The target is the septum formation inhibitor Maf from Flavobacteriales, or possibly one domain of it. The site combines a β-strand near its N-terminus with neighbouring helices and loops.

Target sequence: MLITADTIVWFNNSALGKPKNRNEAVNMIKYLSNNSHEVISSVCISTNKTQTIINESTKVYFEKLSDNDTTYYASNYDVLDRAGSYGIQDYIGYLGISRIDGCYNNVLGFPTSLFCKTINKMKL

The starting design is an 80-residue minibinder: MKIRIARSEEEAERLLEEARREGRDVIVLEDDGNALLFIYDDDGDDPVLVEIDARGMDEESLRRLAEEVAEIIRPALRRR

The two are predicted to dock like this:
Amino acid sequence: MLITADTIVWFNNSALGKPKNRNEAVNMIKYLSNNSHEVISSVCISTNKTQTIINESTKVYFEKLSDNDTTYYASNYDVLDRAGSYGIQDYIGYLGISRIDGCYNNVLGFPTSLFCKTINKMKL
Amino acid sequence: MKIRIARSEEEAERLLEEARREGRDVIVLEDDGNALLFIYDDDGDDPVLVEIDARGMDEESLRRLAEEVAEIIRPALRRR
Repeated sequence: MLITADTIVWFNNSALGKPKNRNEAVNMIKYLSNNSHEVISSVCISTNKTQTIINESTKVYFEKLSDNDTTYYASNYDVLDRAGSYGIQDYIGYLGISRIDGCYNNVLGFPTSLFCKTINKMKL
Repeated sequence: MKIRIARSEEEAERLLEEARREGRDVIVLEDDGNALLFIYDDDGDDPVLVEIDARGMDEESLRRLAEEVAEIIRPALRRR
């Protein structure tokens, strides 16, 4: 059985990618600041005979972030590997994210609640 | 169950061989922002493969997520 997952940050009708450098990371975080966006995961569950695809969206709300906090975060954390330039589990998550509507693990990169429901209904 | 994160290709090969024999470990291999999970079952020789976009996830969060995914999969495999 093979399971593949992909996660995007969706804002203003486009997907935000990984920043090319820390300056782009700062600009991207400022772009998300004082706004809400979606984190969307797609999971493909492949068996010998079937392929099942599930999708999960979680809405994430940022407070207004100061220039100092944004610069500090982008300079001291591993932001270059992250779509949207942030991780909810990090500094910016516990200081700057006020609310989520949906699955926390989906924001991390895997929608465990929906996955569990799906697997339990499947004939493996 | 142990969650074991490989830090090199050599360590990954060793850990995978150990997990194949013991059948309870989850081996995690990180590659370029993705995490590949090898989930062995008690009775299975072939692991379930899970590829996750780790999104720069720290080691603690990755271990927790890998454990949660394995806890979902293993019971489902046993019910087949």

All structures and binding effects here are computed with a model, not measured. The binder pairs its fourth strand with the target's strand and lays its second helix alongside. Each round makes substitutions in the incumbent, the best design so far, and is compared with it.

## Round 1

Arg55Leu/Ile72Val is predicted to diminish binding. Binder loop residue Arg55 hydrogen-bonds to the backbone of target Ala83, Tyr86 and Val107; leucine trades these bonds for packing against Leu108 and Gly109. On the binder's helix, the shorter Val72 loses target Thr112. Either loss could matter.

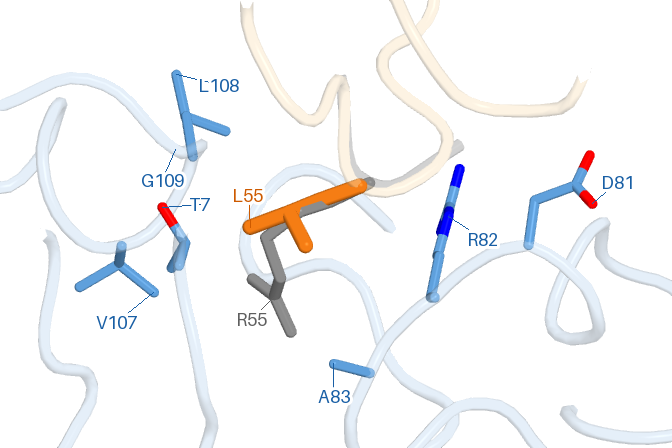
Arg55Leu near target Thr7, Arg82 and Leu108, with the old side chain gray, the new one orange and target residues blue. Only one of the repeated predictions is pictured each time, with dashes for its possible hydrogen bonds; some don't hold up in repeat predictions, and the text doesn't count them.

## Round 2

Phe38Leu/Leu65Lys is expected to be a much weaker binder, and no reliable pose emerges. The binder's Phe38, on its third strand, has no lasting target contact, whereas its helical Leu65 rests on target Asn105 and Phe110. A charge may suit that partly hydrophobic patch poorly, or the binder's fold may suffer.

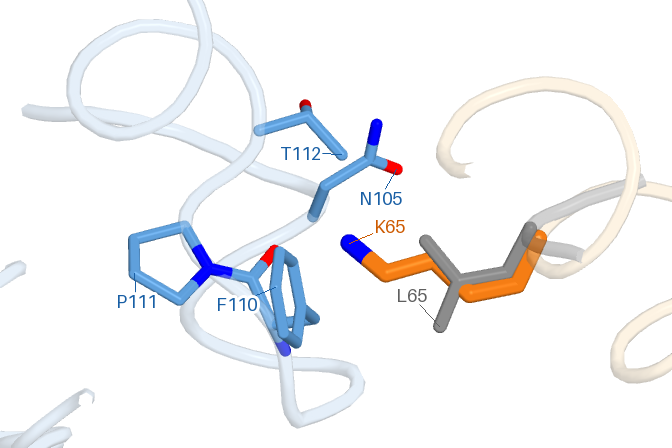
Leu65Lys, laid onto the earlier pose, near target Asn105 and Phe110.

## Round 3

Val69Ile/Pro75Ala is predicted to be advantageous and becomes the incumbent. Binder residue 69 still meets target Phe110, now with an extra methyl group, while residue 75 makes no steady contact before or after. Snugger packing or a more regular, proline-free helix could explain the gain, which comes despite a few lost contacts elsewhere.

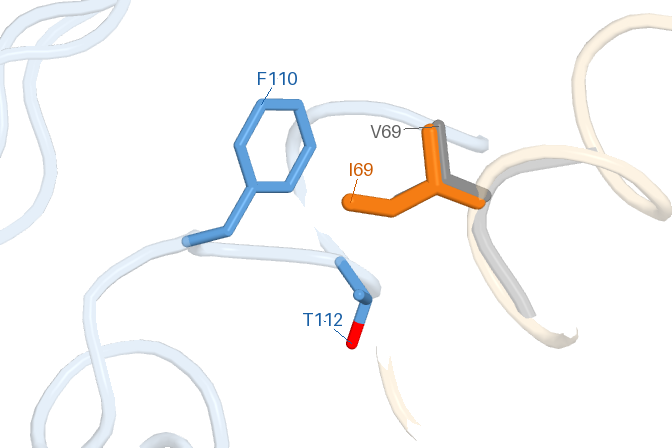
Val69Ile beside target Phe110 and Thr112.

## Round 4

Leu49Ile/Val50Ile is expected to reduce affinity. On the binder's strand, residue 49 keeps its backbone bonds to target Met1 and Ile3 and adds contact with Leu2. Residue 50 stays on target Ile3, but binder Ile73 loses it, perhaps displaced by the extra bulk.

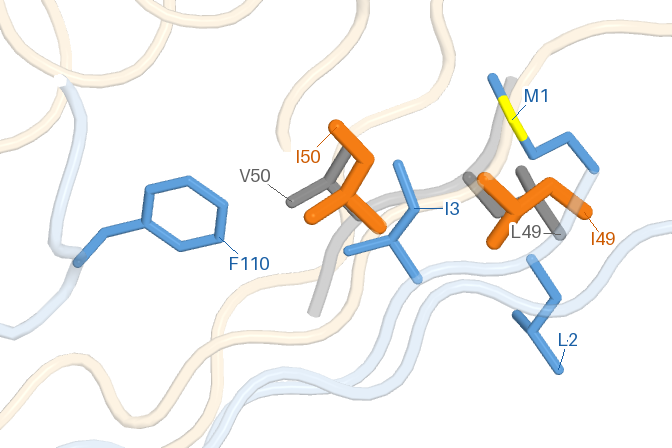
Leu49Ile/Val50Ile against target Met1, Leu2 and Ile3.

## Round 5

Val50Leu/Met57Phe is predicted to be very damaging. Binder Leu50 reaches target Phe110 as well as Ile3, and in the loop Phe57 keeps methionine's contact with target Leu108. Binder Ile73 again loses Ile3, suggesting crowding at position 50, though the rigid phenylalanine may share the blame.

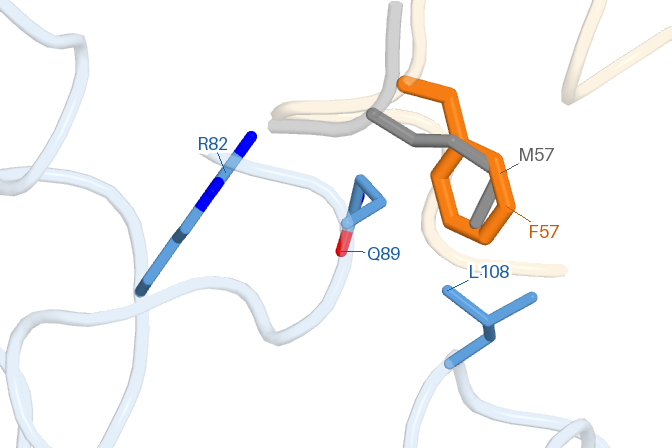
Met57Phe near target Arg82, Gln89 and Leu108.

## Round 6

Glu68Phe/Ile73Val is predicted to diminish binding sharply. Binder residue 68 gives up its hydrogen bond to target Asn105 and settles on Thr112, which binder Ile72 no longer touches. The shorter Val73 keeps target Phe115 but loses Ile3, probably loosening the helix's hydrophobic seat.

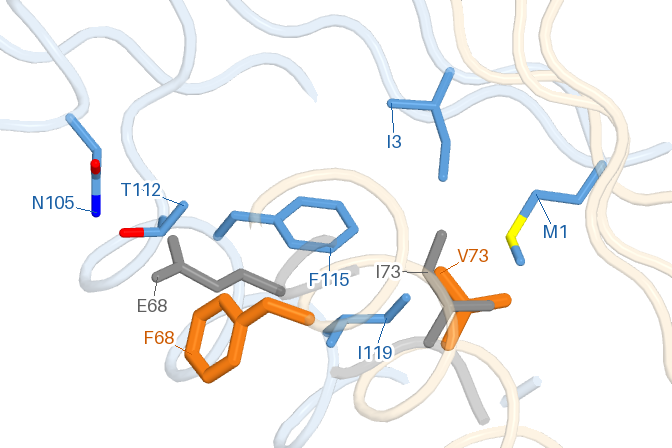
Glu68Phe/Ile73Val among target Ile3, Asn105, Thr112 and Phe115.

## Round 7

Arg55Leu/Glu68Arg is predicted to be tolerated, without displacing the incumbent. Binder Arg55 by now only grazes target Asp81 and Arg82, and leucine leans on Thr7 instead. Arg68 preserves the hydrogen bond to target Asn105, whose amide can partner either charge. This casts suspicion on Ile72Val in round 1, although the background has changed.

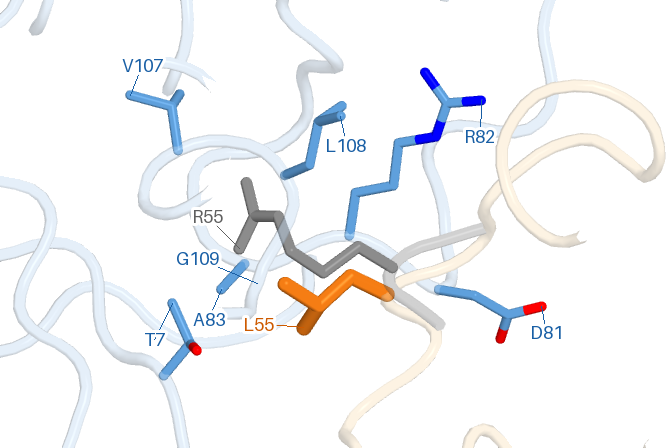
Arg55Leu near target Thr7, Asp81 and Arg82.

## Round 8

Leu49Val/Glu68Leu is expected to leave affinity about the same, so the incumbent stays. Binder Val49 retains the strand pairing, which uses backbone atoms, and touches target Leu2. Leu68 only brushes target Asn105, so that hydrogen bond appears dispensable.

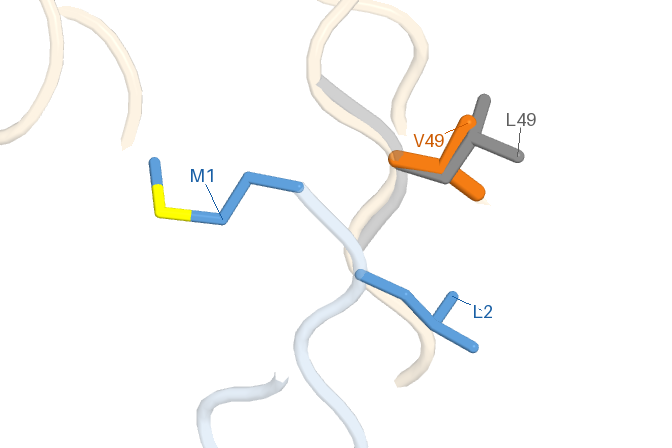
Leu49Val beside target Met1 and Leu2.

## Round 9

Ser61Thr/Glu67Arg is predicted to boost binding and is carried forward. In the binder's helix, Ser61 only skims target Gln89, while threonine, with its added methyl, packs against Leu108. Residue 67 has no steady contact in either form. Elsewhere, binder Asp53 gains a salt bridge to target Lys18, while binder Met57 and Leu65 lose target Leu108 and Phe110, respectively. The new packing and altered charge may both contribute.

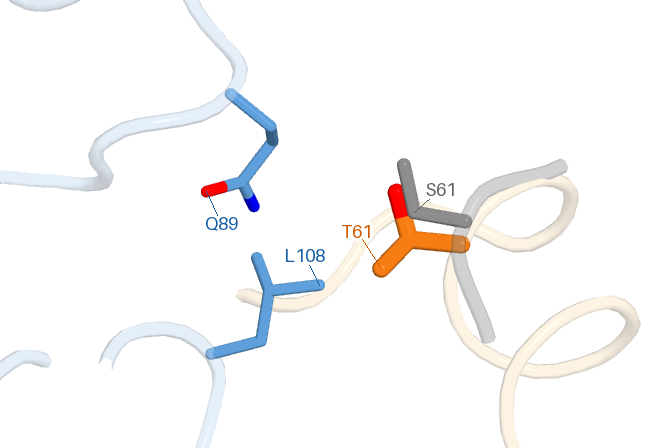
Ser61Thr near target Gln89 and Leu108.

## Round 10

Ile69Met/Ile73Val is expected to be a weaker binder. The binder's flexible Met69 extends from target Phe110 to Phe115, but Val73 again falls short of Ile3. The recurring loss suggests that position 73 needs isoleucine's reach.

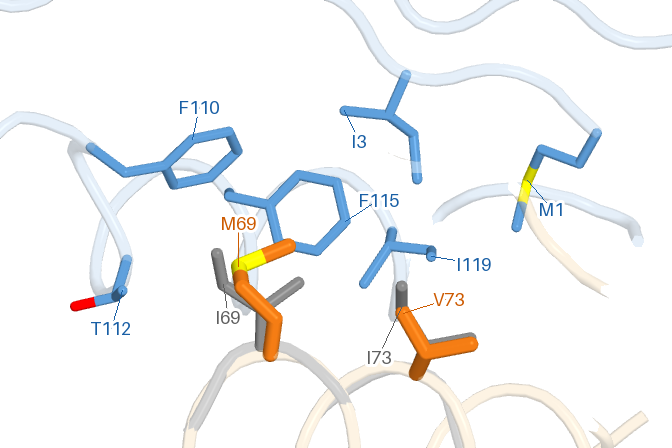
Ile69Met/Ile73Val among target Ile3, Phe110 and Phe115.

## Round 11

Val48Ile/Ile72Val is predicted to be damaging. Binder strand residue 48 touches target Met1 either way. Val72 holds target Phe115 and Cys116 but loses Thr112, as in round 1, making the shortened side chain the likelier cause.

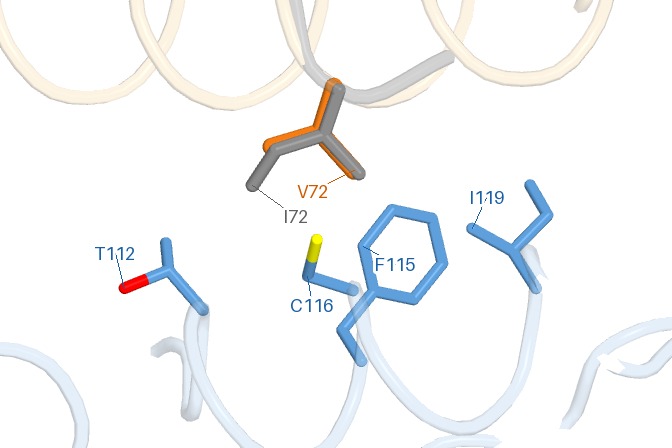
Ile72Val against target Thr112, Phe115 and Cys116.

## Round 12

Arg64Ala/Leu65Phe is expected to reduce affinity. Alanine removes the binder's faint contacts with target Tyr104, Asn105 and Leu108. Binder Phe65 adds target Phe110 and Thr112 to leucine's partners, Asn105 and Leu108. However, binder Asp53, Thr61 and Glu68 lose their holds on target Lys18, Leu108 and Asn105, as if the ring shifts the binder.

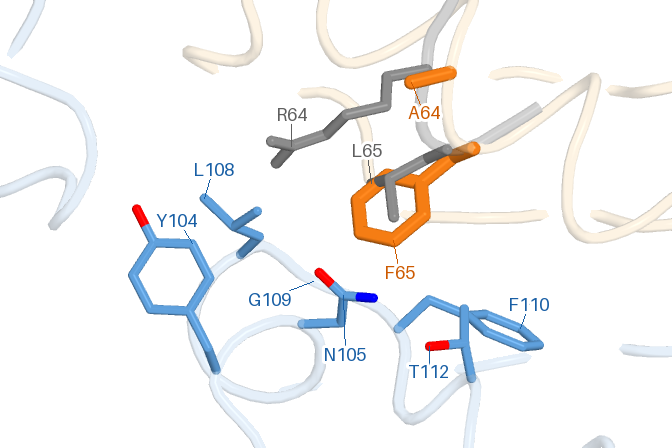
Arg64Ala/Leu65Phe near target Tyr104, Asn105, Leu108 and Phe110.

## Round 13

Leu49Phe/Val50Trp is predicted to diminish binding severely, and the complex cannot be modelled with confidence. The original binder residues pair with the target's strand and pack against its Ile3. Since even modest enlargements at position 50 accompany losses, tryptophan probably does not fit.

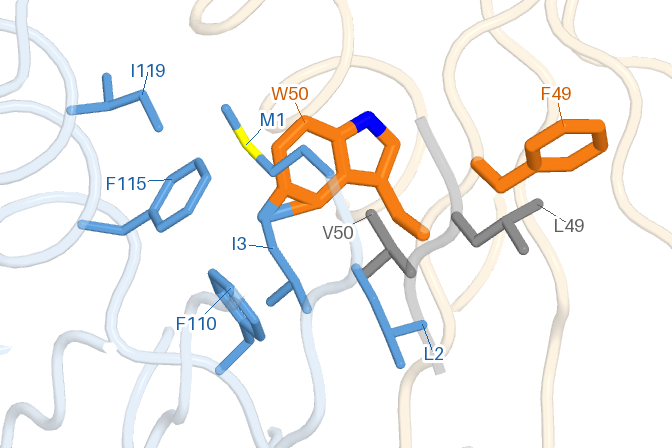
Leu49Phe/Val50Trp near target Met1, Leu2, Ile3 and Phe110.

## Round 14

Leu65Phe/Leu77Glu is expected to be a far weaker binder. Binder Phe65 again spreads across target Phe110 and Thr112, while binder Thr61 and Glu68 lose their partners and Ile72 loses Thr112. Glu77 drops leucine's slight contact with target Leu124, and its charge may also unsettle the binder's own packing.

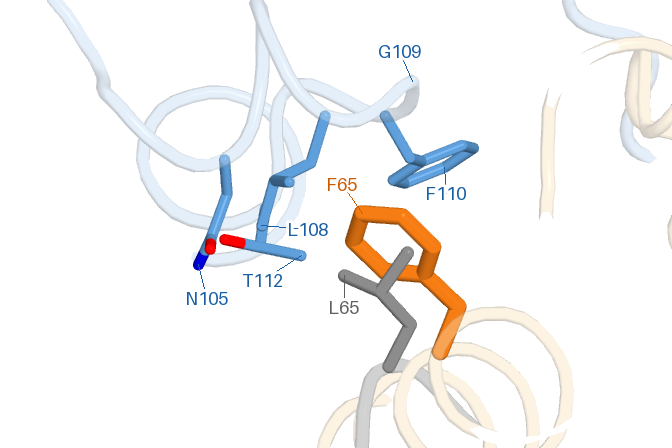
Leu65Phe against target Asn105, Leu108, Phe110 and Thr112.

## Round 15

Ile72Val/Ala76Val is predicted to be highly damaging. Binder Val72 once more loses target Thr112, while Val76, further along the helix, keeps alanine's contact with target Ile119. The drop exceeds that of round 11, hinting that a branched side chain fits poorly at 76, though the contacts do not show why.

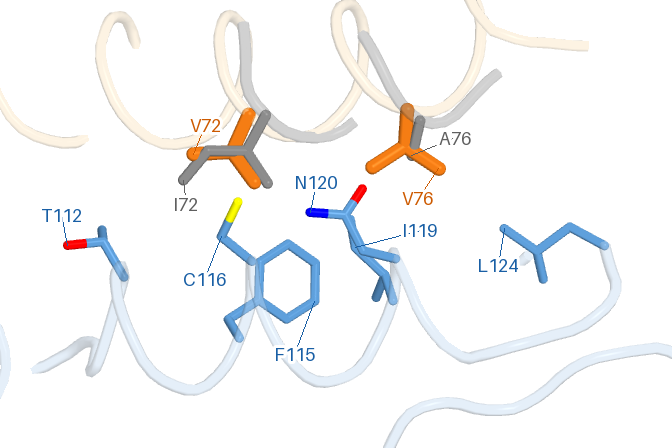
Ile72Val/Ala76Val along target Thr112, Phe115, Cys116 and Ile119.

## Round 16

Ile69Asp/Ala76Ile is expected to reduce affinity greatly, leaving no trustworthy pose. Aspartate puts a charge where the binder's isoleucine meets target Phe110, and Ile76 adds bulk where alanine meets target Ile119. Burying the charge or crowding the helix could each be responsible.

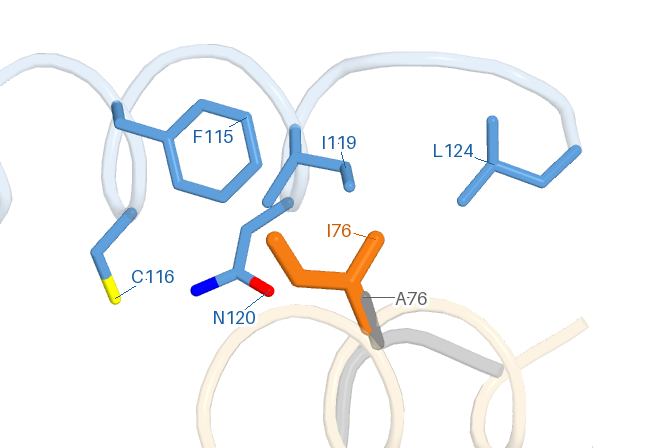
Ala76Ile, laid onto the earlier pose, near target Phe115, Ile119 and Leu124.

## Round 17

Val48Arg/Ala76Phe is predicted to diminish binding greatly. Binder Arg48 abandons valine's contact with target Met1, while Phe76 reaches target Leu124 as well as Ile119. Binder Asp53 loses its salt bridge and sits near the like-charged target Asp6. The larger side chains may shift the whole binder.

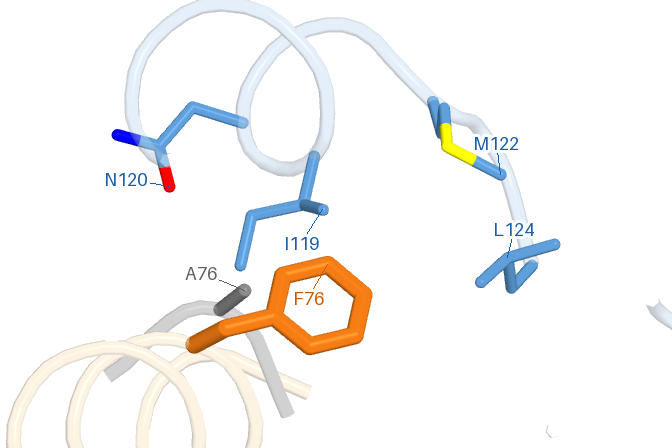
Ala76Phe near target Ile119, Asn120 and Leu124.

## Round 18

Glu51Phe/Arg55Pro is predicted to be tolerated, and the incumbent stands. Binder Phe51 keeps the backbone bonds to target Ile3 and Ala5 and adds packing on Thr4. Pro55 exchanges target Asp81 for Thr7 and Ala83 and removes a positive charge near Lys18. Binder Asp53 extends the strand pairing to target Ala5 and Thr7, but loses its salt bridge and nears Asp6, while binder Gly56 loses its bond to target Arg82. Gains and losses seem to cancel.

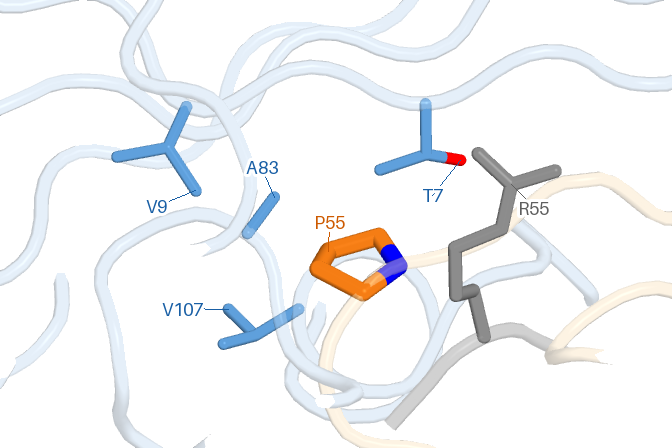
Arg55Pro, with the old binder laid onto the new pose, near target Thr7, Ala83 and Val107.

## What the target wants

The best design comes from round 9. It carries Ser61Thr/Glu67Arg/Val69Ile/Pro75Ala and is expected to be a stronger binder than the starting design, with a confidently modelled interface.

Final sequence: MKIRIARSEEEAERLLEEARREGRDVIVLEDDGNALLFIYDDDGDDPVLVEIDARGMDEETLRRLAREIAEIIRAALRRR

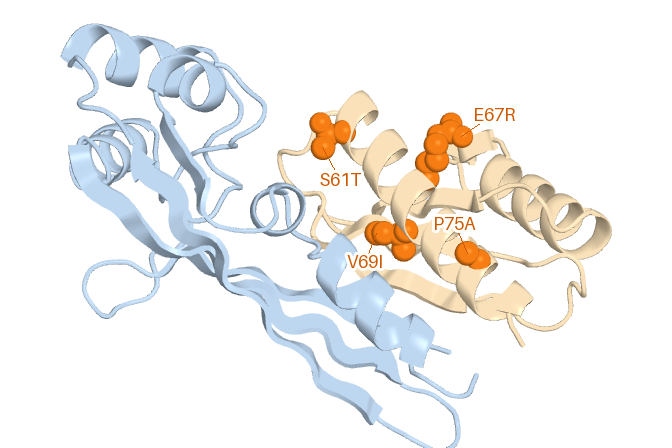
The final complex, with the target pale blue, the binder pale orange and side chains that differ from the start as orange spheres.

The predictions favor a binder strand that pairs, through residues 49 and 51, with target Met1, Ile3 and Ala5. Along it, binder Val48 covers target Met1, a compact Val50 meets Ile3, and Ile52 meets Phe110.

On the helix, they favor closely fitted, mostly aliphatic side chains: binder Thr61 and Leu65 on target Leu108, Ile69 on Phe110, Ile72 across Thr112, Phe115 and Cys116, Ile73 between Ile3 and Phe115, and a small Ala76 against Ile119. Binder positions 51, 55 and 68 appear more forgiving.

Because substitutions come in pairs, individual blame remains an inference. Still, the predictions argue against enlarging binder residues 50 or 76, shortening 72 or 73, placing phenylalanine at 65, or putting charge at 48, 65 or 69. They favor a close fit over simply touching more of the target.